Target, a GIY-YIG nuclease family protein from Bacteroidota: MKGYTYILECCDGSFYTGSTKYLATRMEQHFSGNGPKYTRDRLPVKLVYFEVHQHIGIAFEREHQIKKWSRAKKIALIT

Starting nanobody, numbered sequentially along the chain: EVQLVESGGGVVQPGGSLRLSCVASRIIFRLPAVAWYRQTPGNQRDWLATIIGNDIISYADSVKGRFTVSRDNAKNTVYLQMNSLRPEDTALYYCRDYIRNYWGQGTLVTVSS

Predicted complex (target, then binder):
């Protein structure tokens, strides 16, 4: 089953990285304020990046890889 | 400035169909992640459907099976096909760009006998 790794830009300019099996549903959760506290407290958010993987496990590993990156490296991926 | 523009609203009988369109006011502006909402007087906007890319789609339970979201990339347009319309579907319908958080001005759908 496909997995998605994504990056949101929050209202304060910070980035939130996540992974999900169901990207459209997860975006609705974040955008409506029903997501995790980090994004819920920093609305509105923007979907600035996503990528598709063959399995959710790969998307999860990619999420954790990206979370360790500097801000500059995340920006390079987004552009 | 870029605005979203909804169109296709109107008056229709119960059981009828309408197709709504969502475009950006500037043709170069892409819409890769769009959601549809509706609003009745005195209430908050209700989420209906989301499309990301060509095939990443989700619907609210209230419209699943009756409404279909789609896109035409050549026209840079996102559609909401509404079938089996009911008086309860009467509302102002909006599209929202998830990339930039833009909203349209809305298009009115009235379902009445």
């Amino acid at each position: 089953m496909k997995g998605y790794t994504y990056i949101l830009e929050c209202c304060d300019g910070s980035f939130y990285t996540g992974s999900t099996k169901y990207l459209a549903t997860r975006m609705e959760q974040h955008f409506s304020g029903n997501g995790p506290k980090y994004t819920r407290d920093r609305l509105p958010v923007k979907l600035v990046y996503f990528e598709v993987h063959q399995h959710i496990g790969i998307a999860f590993e990619r999420e954790h890889q990206i979370k360790k990156w500097s801000r500059a490296k995340k920006i390079a991926l987004i552009t | 400035e870029v605005q979203l523009v909804e169109s296709g609203g109107g008056v229709v009988q119960p059981g009828g169909s309408l197709r709504l369109s969502c475009v950006a006011s500037r043709i170069i502006f892409r819409l890769p992640a769009v959601a549809w909402y509706r609003q009745t007087p005195g209430n908050q906007r209700d989420w209906l459907a989301t499309i990301i890319g060509n095939d990443i789609i989700s619907y609210a339970d209230s419209v699943k099976g009756r409404f279909t979201v789609s896109r035409d990339n050549a026209k840079n347009t996102v559609y909401l096909q509404m079938n089996s319309l009911r008086p309860e579907d009467t509302a102002l319908y909006y599209c929202r760009d998830y990339i930039r958080n833009y909203w349209g001005q809305g298009t009115l759908v009235t379902v009445s006998s």

All structures and binding effects here are computed estimates, which only experiments could confirm.

## Round 1: I99Q

What does I99Q do in the binder's CDR3, where Ile99 rests against target Leu47?

Prediction: The calculation strongly favors it, making this the current lead. Gln99 only grazes target Lys46 and Leu47, so contacts do not explain the gain. A polar side chain may suit a partly exposed position.

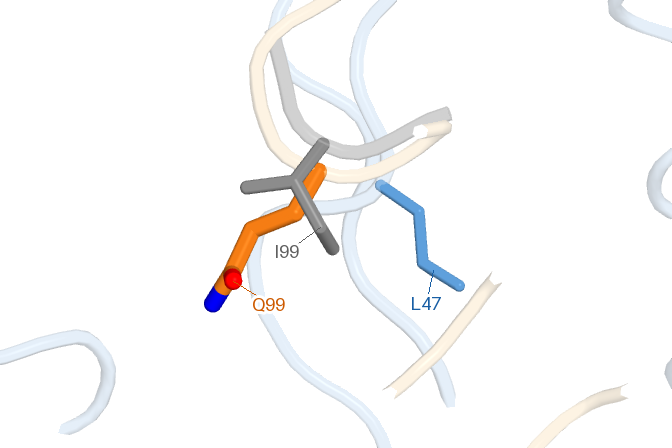
I99Q beside target Leu47, with the old side chain gray, the new one orange and the target blue. Throughout, dashed lines are the polar contacts of just the one model drawn; the discussion ignores those that don't recur across predictions.

## Round 2: I52A and Q99R

How do I52A and Q99R fare together? Ile52, in CDR2, touches target Leu23, Ala24, Met27 and Phe50, while Gln99 skims Lys46 and Leu47.

Prediction: The pair is strongly disfavored, and no reliable complex emerges. Alanine may leave the hydrophobic patch unfilled, and arginine could repel target Lys46.

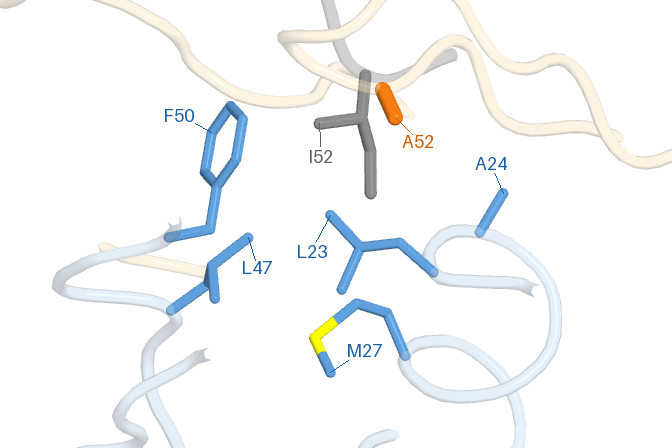
I52A, overlaid on the earlier pose, near target Leu23, Met27 and Phe50.

## Round 3: I52Y and S58W

What happens with the aromatic swaps I52Y and S58W? Ile52 sits in that hydrophobic patch, and Ser58 lies against target Ala24 and Thr25, hydrogen-bonding to the latter.

Prediction: The calculation strongly disfavors them and cannot place the binder with confidence. Either ring may be too bulky so close to the target helix.

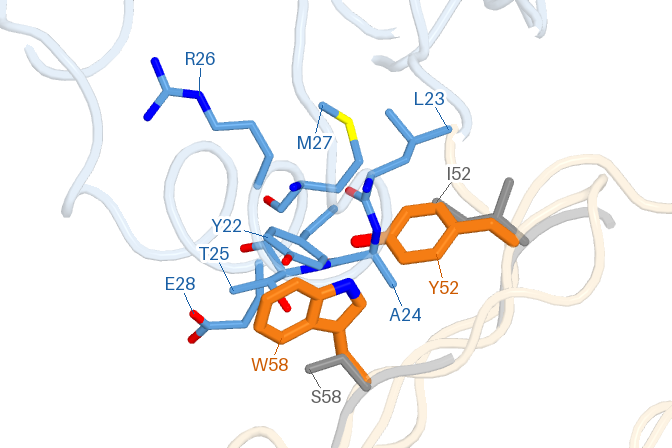
I52Y and S58W, overlaid on the earlier pose, along target Leu23, Ala24, Thr25 and Met27.

## Round 4: S58D and R96G

What follows from S58D with R96G? Ser58 hydrogen-bonds to target Thr25, and Arg96 leans on target Phe31.

Prediction: This combination is strongly disfavored. Asp58 adds hydrogen bonds to the target backbone at Ala24 and Thr25, but Gly96 makes no lasting contact. The binder shifts, and its Tyr98 loses both target Met27 and a backbone hydrogen bond with Leu47. The new bonds apparently cannot offset these losses.

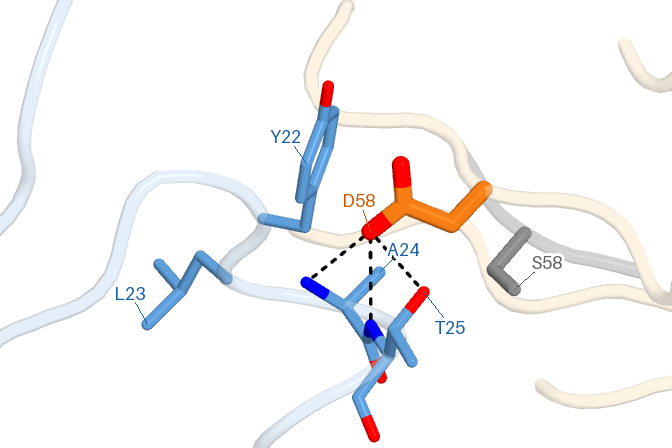
S58D beside target Tyr22, Ala24 and Thr25.

## Round 5: Y98V

How does Y98V fare alone? Tyr98 contacts target Met27 and Phe31, and its backbone hydrogen-bonds to that of Leu47.

Prediction: Valine is strongly disfavored. It keeps Phe31 and the backbone bond, but target Met27 loses touch with both this position and binder Ile52. A short side chain that branches near the backbone may fill the space poorly.

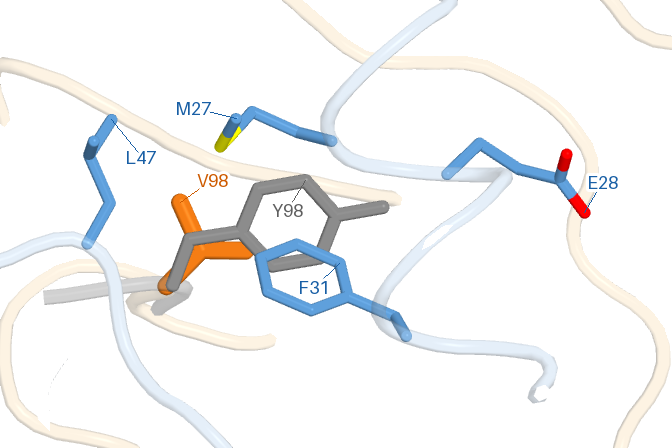
Y98V among target Met27, Phe31 and Leu47.

## Round 6: I52L and I56V

What about the conservative swaps I52L and I56V? Both isoleucines touch target Leu23 and Ala24, with Ile52 also reaching Met27 and Phe50, and Ile56 reaching Tyr4.

Prediction: The calculation strongly disfavors the pair, leaving its placement uncertain. Both side chains remain hydrophobic, which suggests that shape matters at one or both positions.

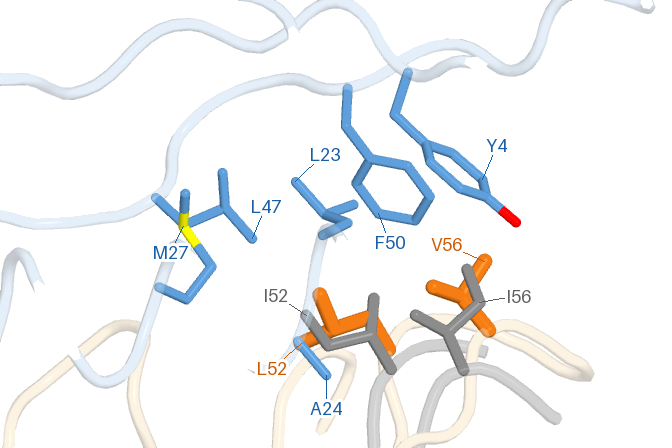
I52L and I56V near target Tyr4, Leu23, Ala24 and Phe50.

## Round 7: I52F and S58N

What comes of I52F with S58N? Ile52 nestles among target Leu23, Ala24, Met27 and Phe50, and Ser58 bonds to Thr25.

Prediction: These swaps are strongly disfavored, with no dependable binding arrangement. A rigid ring may fit the patch badly, though the larger residue at 58 could also contribute.

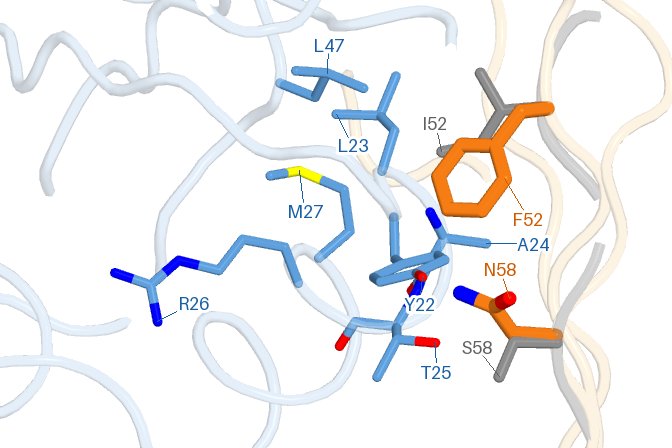
I52F and S58N, overlaid on the earlier pose, near target Leu23, Ala24, Thr25 and Met27.

## Round 8: T50M and I52V

What if T50M accompanies I52V? Thr50 touches target Ala24, as does Ile52 within its hydrophobic patch.

Prediction: The result is strongly disfavored. Met50 reaches target Ala24 and Met27, but Val52 retains only Leu23 and Phe50, and binder Ile56 loses Ala24. Methionine seems unable to stand in for the original close fit.

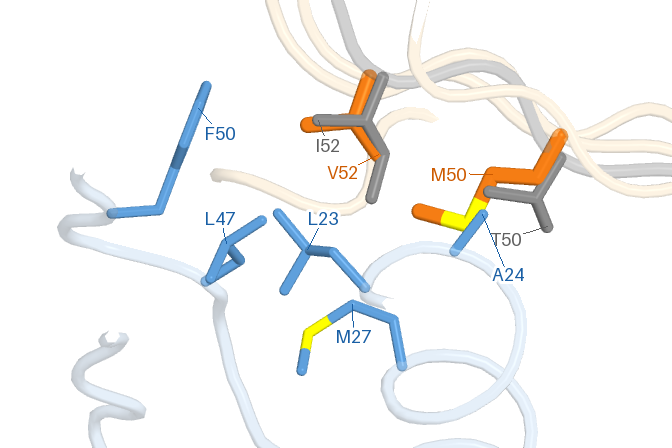
T50M and I52V near target Leu23, Ala24, Met27 and Phe50.

## Round 9: Y98Q

What does Y98Q do? Tyr98 lies against target Met27 and Phe31, with its backbone bonded to Leu47.

Prediction: Glutamine is strongly disfavored. It still touches Phe31 and, like binder Tyr37, now hydrogen-bonds to target Glu28, but Met27 and the backbone bond are lost. A polar group may draw the loop away from its backbone pairing.

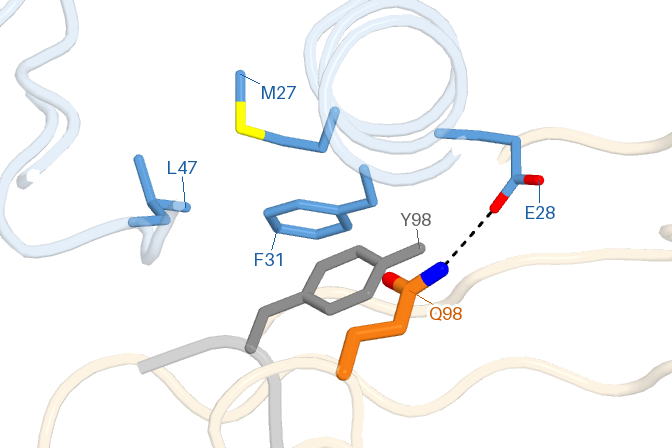
Y98Q among target Met27, Glu28, Phe31 and Leu47.

## Round 10: I56L and I57R

How do I56L and I57R compare with the current lead? Ile56 meets target Tyr4, Leu23 and Ala24, while Ile57 just brushes Ala24.

Prediction: The calculation is about neutral, so neither swap is kept. Leu56 holds Tyr4 and Leu23 without Ala24, and Arg57 stays peripheral. Leucine probably preserves enough hydrophobic cover.

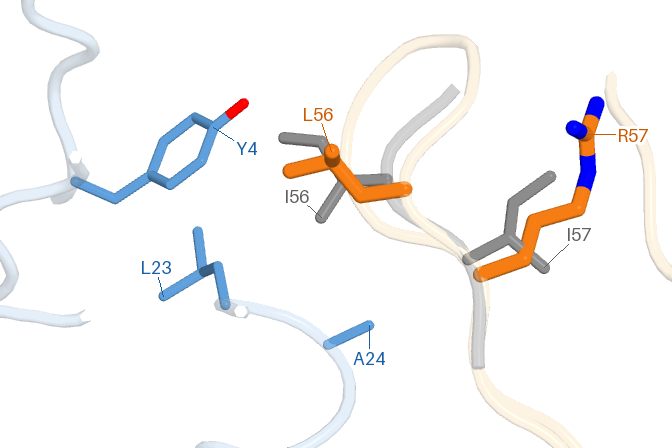
I56L and I57R near target Tyr4, Leu23 and Ala24.

## Round 11: I56F and S58I

What is the effect of I56F with S58I? Ile56 covers target Tyr4, Leu23 and Ala24, and Ser58 bonds to Thr25.

Prediction: Both together are strongly disfavored, and the modelled complex is unreliable. The added bulk may crowd the start of the target helix.

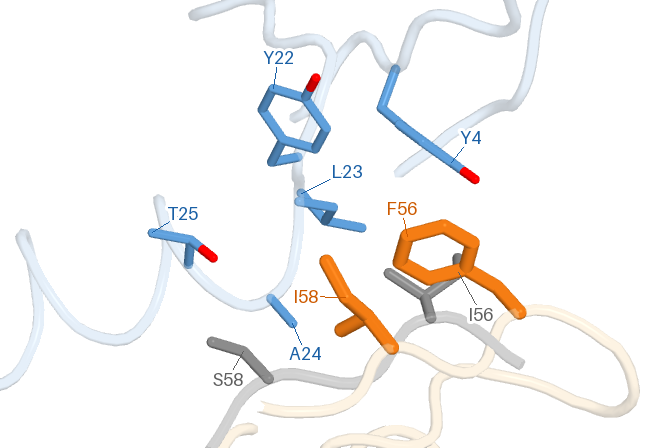
I56F and S58I near target Tyr4, Leu23, Ala24 and Thr25.

## Round 12: I56N and N101Y

How does I56N fare with N101Y? Ile56 touches target Tyr4, Leu23 and Ala24, and Asn101 hydrogen-bonds to the backbone of Val45.

Prediction: The calculation strongly disfavors this variant. Asn56 bonds to target Tyr4 and the backbone of Leu23 and Ala24. Tyr101 lies along target Pro44, Val45 and Lys46, moving its backbone partner to Pro44. These added contacts do not explain the decline, though burying a polar group at 56 may be costly.

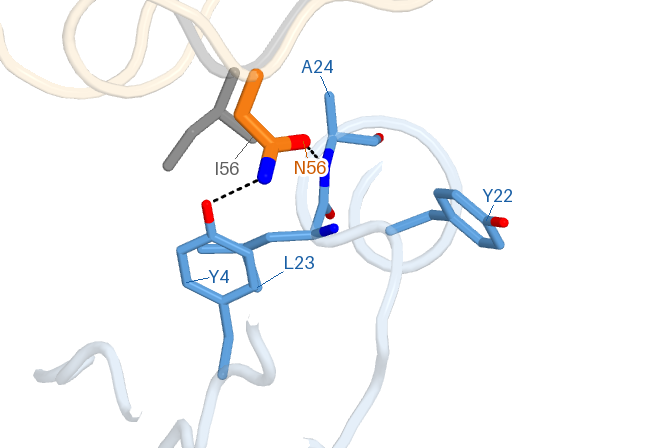
I56N beside target Tyr4, Leu23 and Ala24.

## Round 13: P32I and Y98L

What happens with P32I and Y98L? Pro32, in CDR1, has no lasting target contact, while Tyr98 touches target Met27 and Phe31 and pairs with the Leu47 backbone.

Prediction: The pair is favored and joins Gln99 in the current lead. Ile32 reaches target Phe50, and Leu98 keeps Phe31 and the backbone bond. Binder positions 52 and 98 lose Met27, as with valine, so that contact appears dispensable here. The new Phe50 contact or leucine's longer reach could account for the gain.

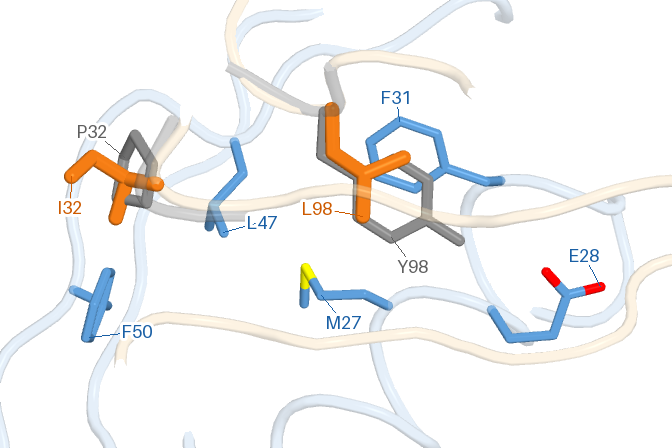
P32I and Y98L near target Phe31, Leu47 and Phe50.

## Round 14: A33V and I52L

What do A33V and I52L bring? Ala33 grazes target Leu47, and Ile52 now touches Leu23, Ala24 and Phe50.

Prediction: They are strongly disfavored. Val33 meets target Phe31, and Leu52 trades Ala24 for Leu47. The binder shifts, separating its Ile32 from Phe50 and Arg96 from Phe31, and breaking Leu98's backbone bond. Losing these anchors probably outweighs the new contacts.

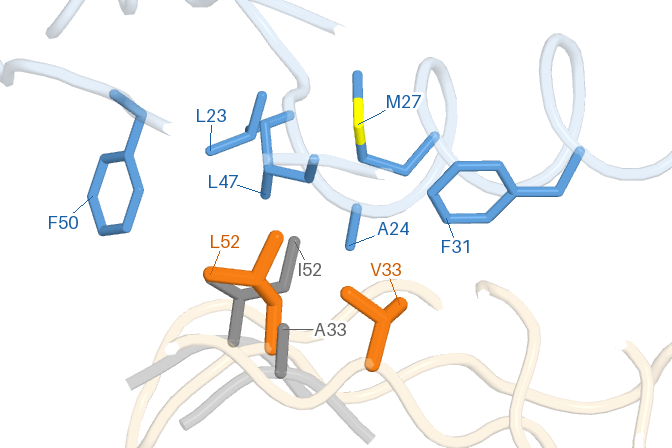
A33V and I52L near target Leu23, Phe31, Leu47 and Phe50.

## Round 15: T50L and R96M

What results from T50L with R96M? Thr50 adjoins target Ala24, and Arg96 adjoins Phe31.

Prediction: The calculation strongly disfavors the swaps and finds no trustworthy placement. Leucine may crowd Ala24, or methionine may be a poor substitute for arginine against the aromatic ring.

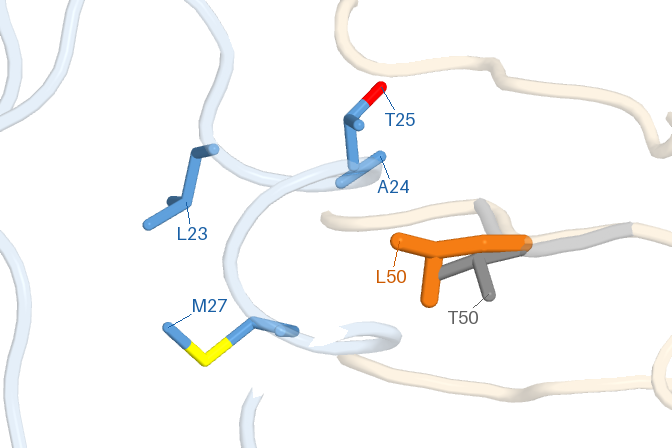
T50L, overlaid on the earlier pose, near target Leu23, Ala24 and Met27.

## Round 16: S58A and R100Y

How do S58A and R100Y fare? Ser58 touches target Ala24 and hydrogen-bonds to Thr25, while Arg100 skims Lys46.

Prediction: This pair is favored, and both swaps enter the current lead. Ala58 keeps Ala24 without the hydrogen bond, and Tyr100 remains marginal. Contacts do not explain the gain, although removing a positive charge near target Lys46 might help.

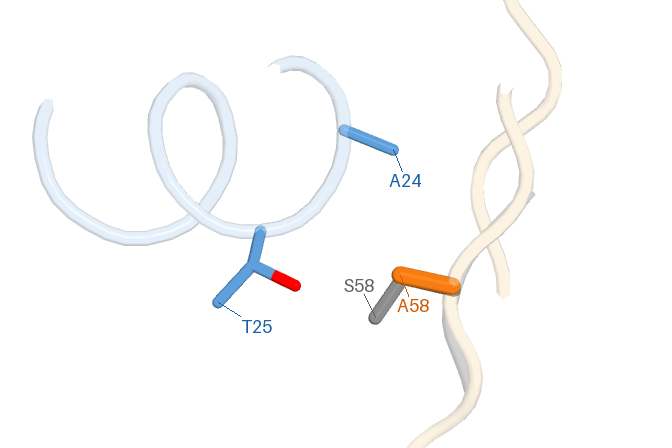
S58A beside target Ala24 and Thr25.

## Round 17: T50K

What does T50K do alone, given that Thr50 sits against target Ala24?

Prediction: Lysine is strongly disfavored, and the binder's position becomes uncertain. As with methionine and leucine, there may be too little room, and burying a charge would add to the cost.

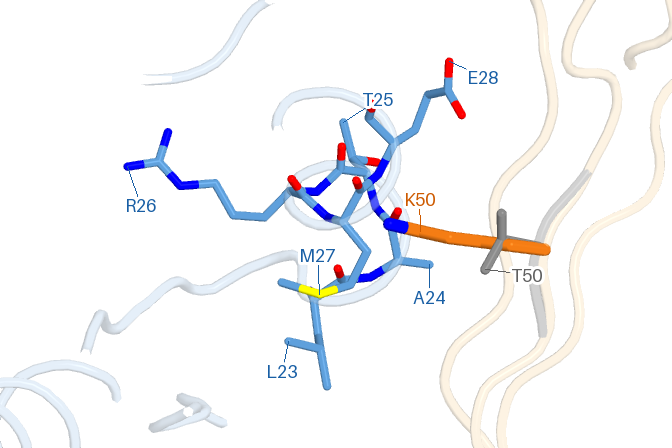
T50K, overlaid on the earlier pose, near target Ala24, Met27 and Glu28.

## Round 18: A33V and I57K

What happens with A33V and I57K? Ala33 lightly touches target Leu47, and Ile57 does the same at Ala24.

Prediction: The calculation strongly disfavors them. Lys57 stays peripheral, while Val33 again meets target Phe31 as binder Arg96 loses it. Binder Ile32 and Ile52 also lose target Phe50, which binder Leu31 picks up. The recurring pattern suggests that valine disturbs its neighbors, though it is never tested alone.

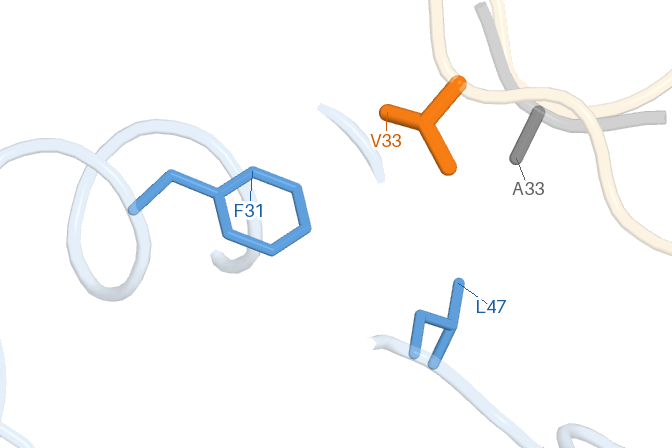
A33V between target Phe31 and Leu47.

## What the target wants

The best design carries P32I, S58A, Y98L, I99Q and R100Y. The calculation strongly favors it over the start and models its interface confidently.

Final sequence: EVQLVESGGGVVQPGGSLRLSCVASRIIFRLIAVAWYRQTPGNQRDWLATIIGNDIIAYADSVKGRFTVSRDNAKNTVYLQMNSLRPEDTALYYCRDLQYNYWGQGTLVTVSS

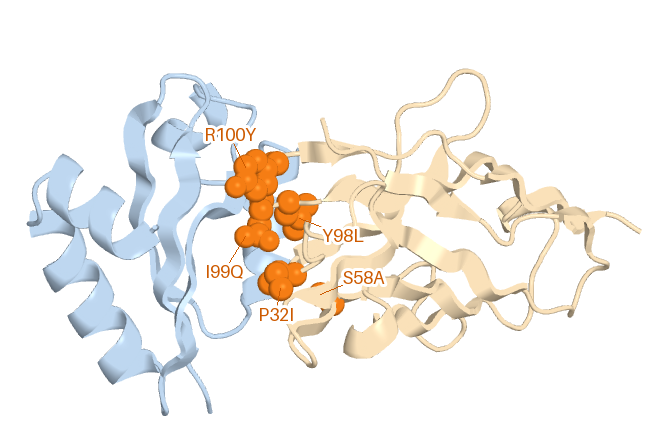
The final complex, with the target pale blue, the binder pale orange and the changed side chains as orange spheres.

The predictions favor aliphatic side chains over target Tyr4, Leu23, Ala24 and Phe50, supplied by binder Ile32, Ile52 and Ile56. Leucine appears tolerated at 56, whereas every replacement at 52 is disfavored, always alongside another swap. Small residues suit binder positions 50 and 58 beside target Ala24, and framework Trp47 rests against target Glu28.

In CDR3, the predictions favor Arg96 and a sizable hydrophobic residue at 98 against target Phe31. They also favor keeping Leu98 and Asn101 hydrogen-bonded to the backbones of target Leu47 and Val45, respectively. Glutamine is preferred to isoleucine at 99, while Tyr100 is part of a favored pair but has no clear role.

The predictions argue against extra bulk at binder positions 33, 50 and 58, rings at 52 and 56, valine or glutamine at 98, and new hydrogen bonds gained at the expense of hydrophobic fit or backbone pairing.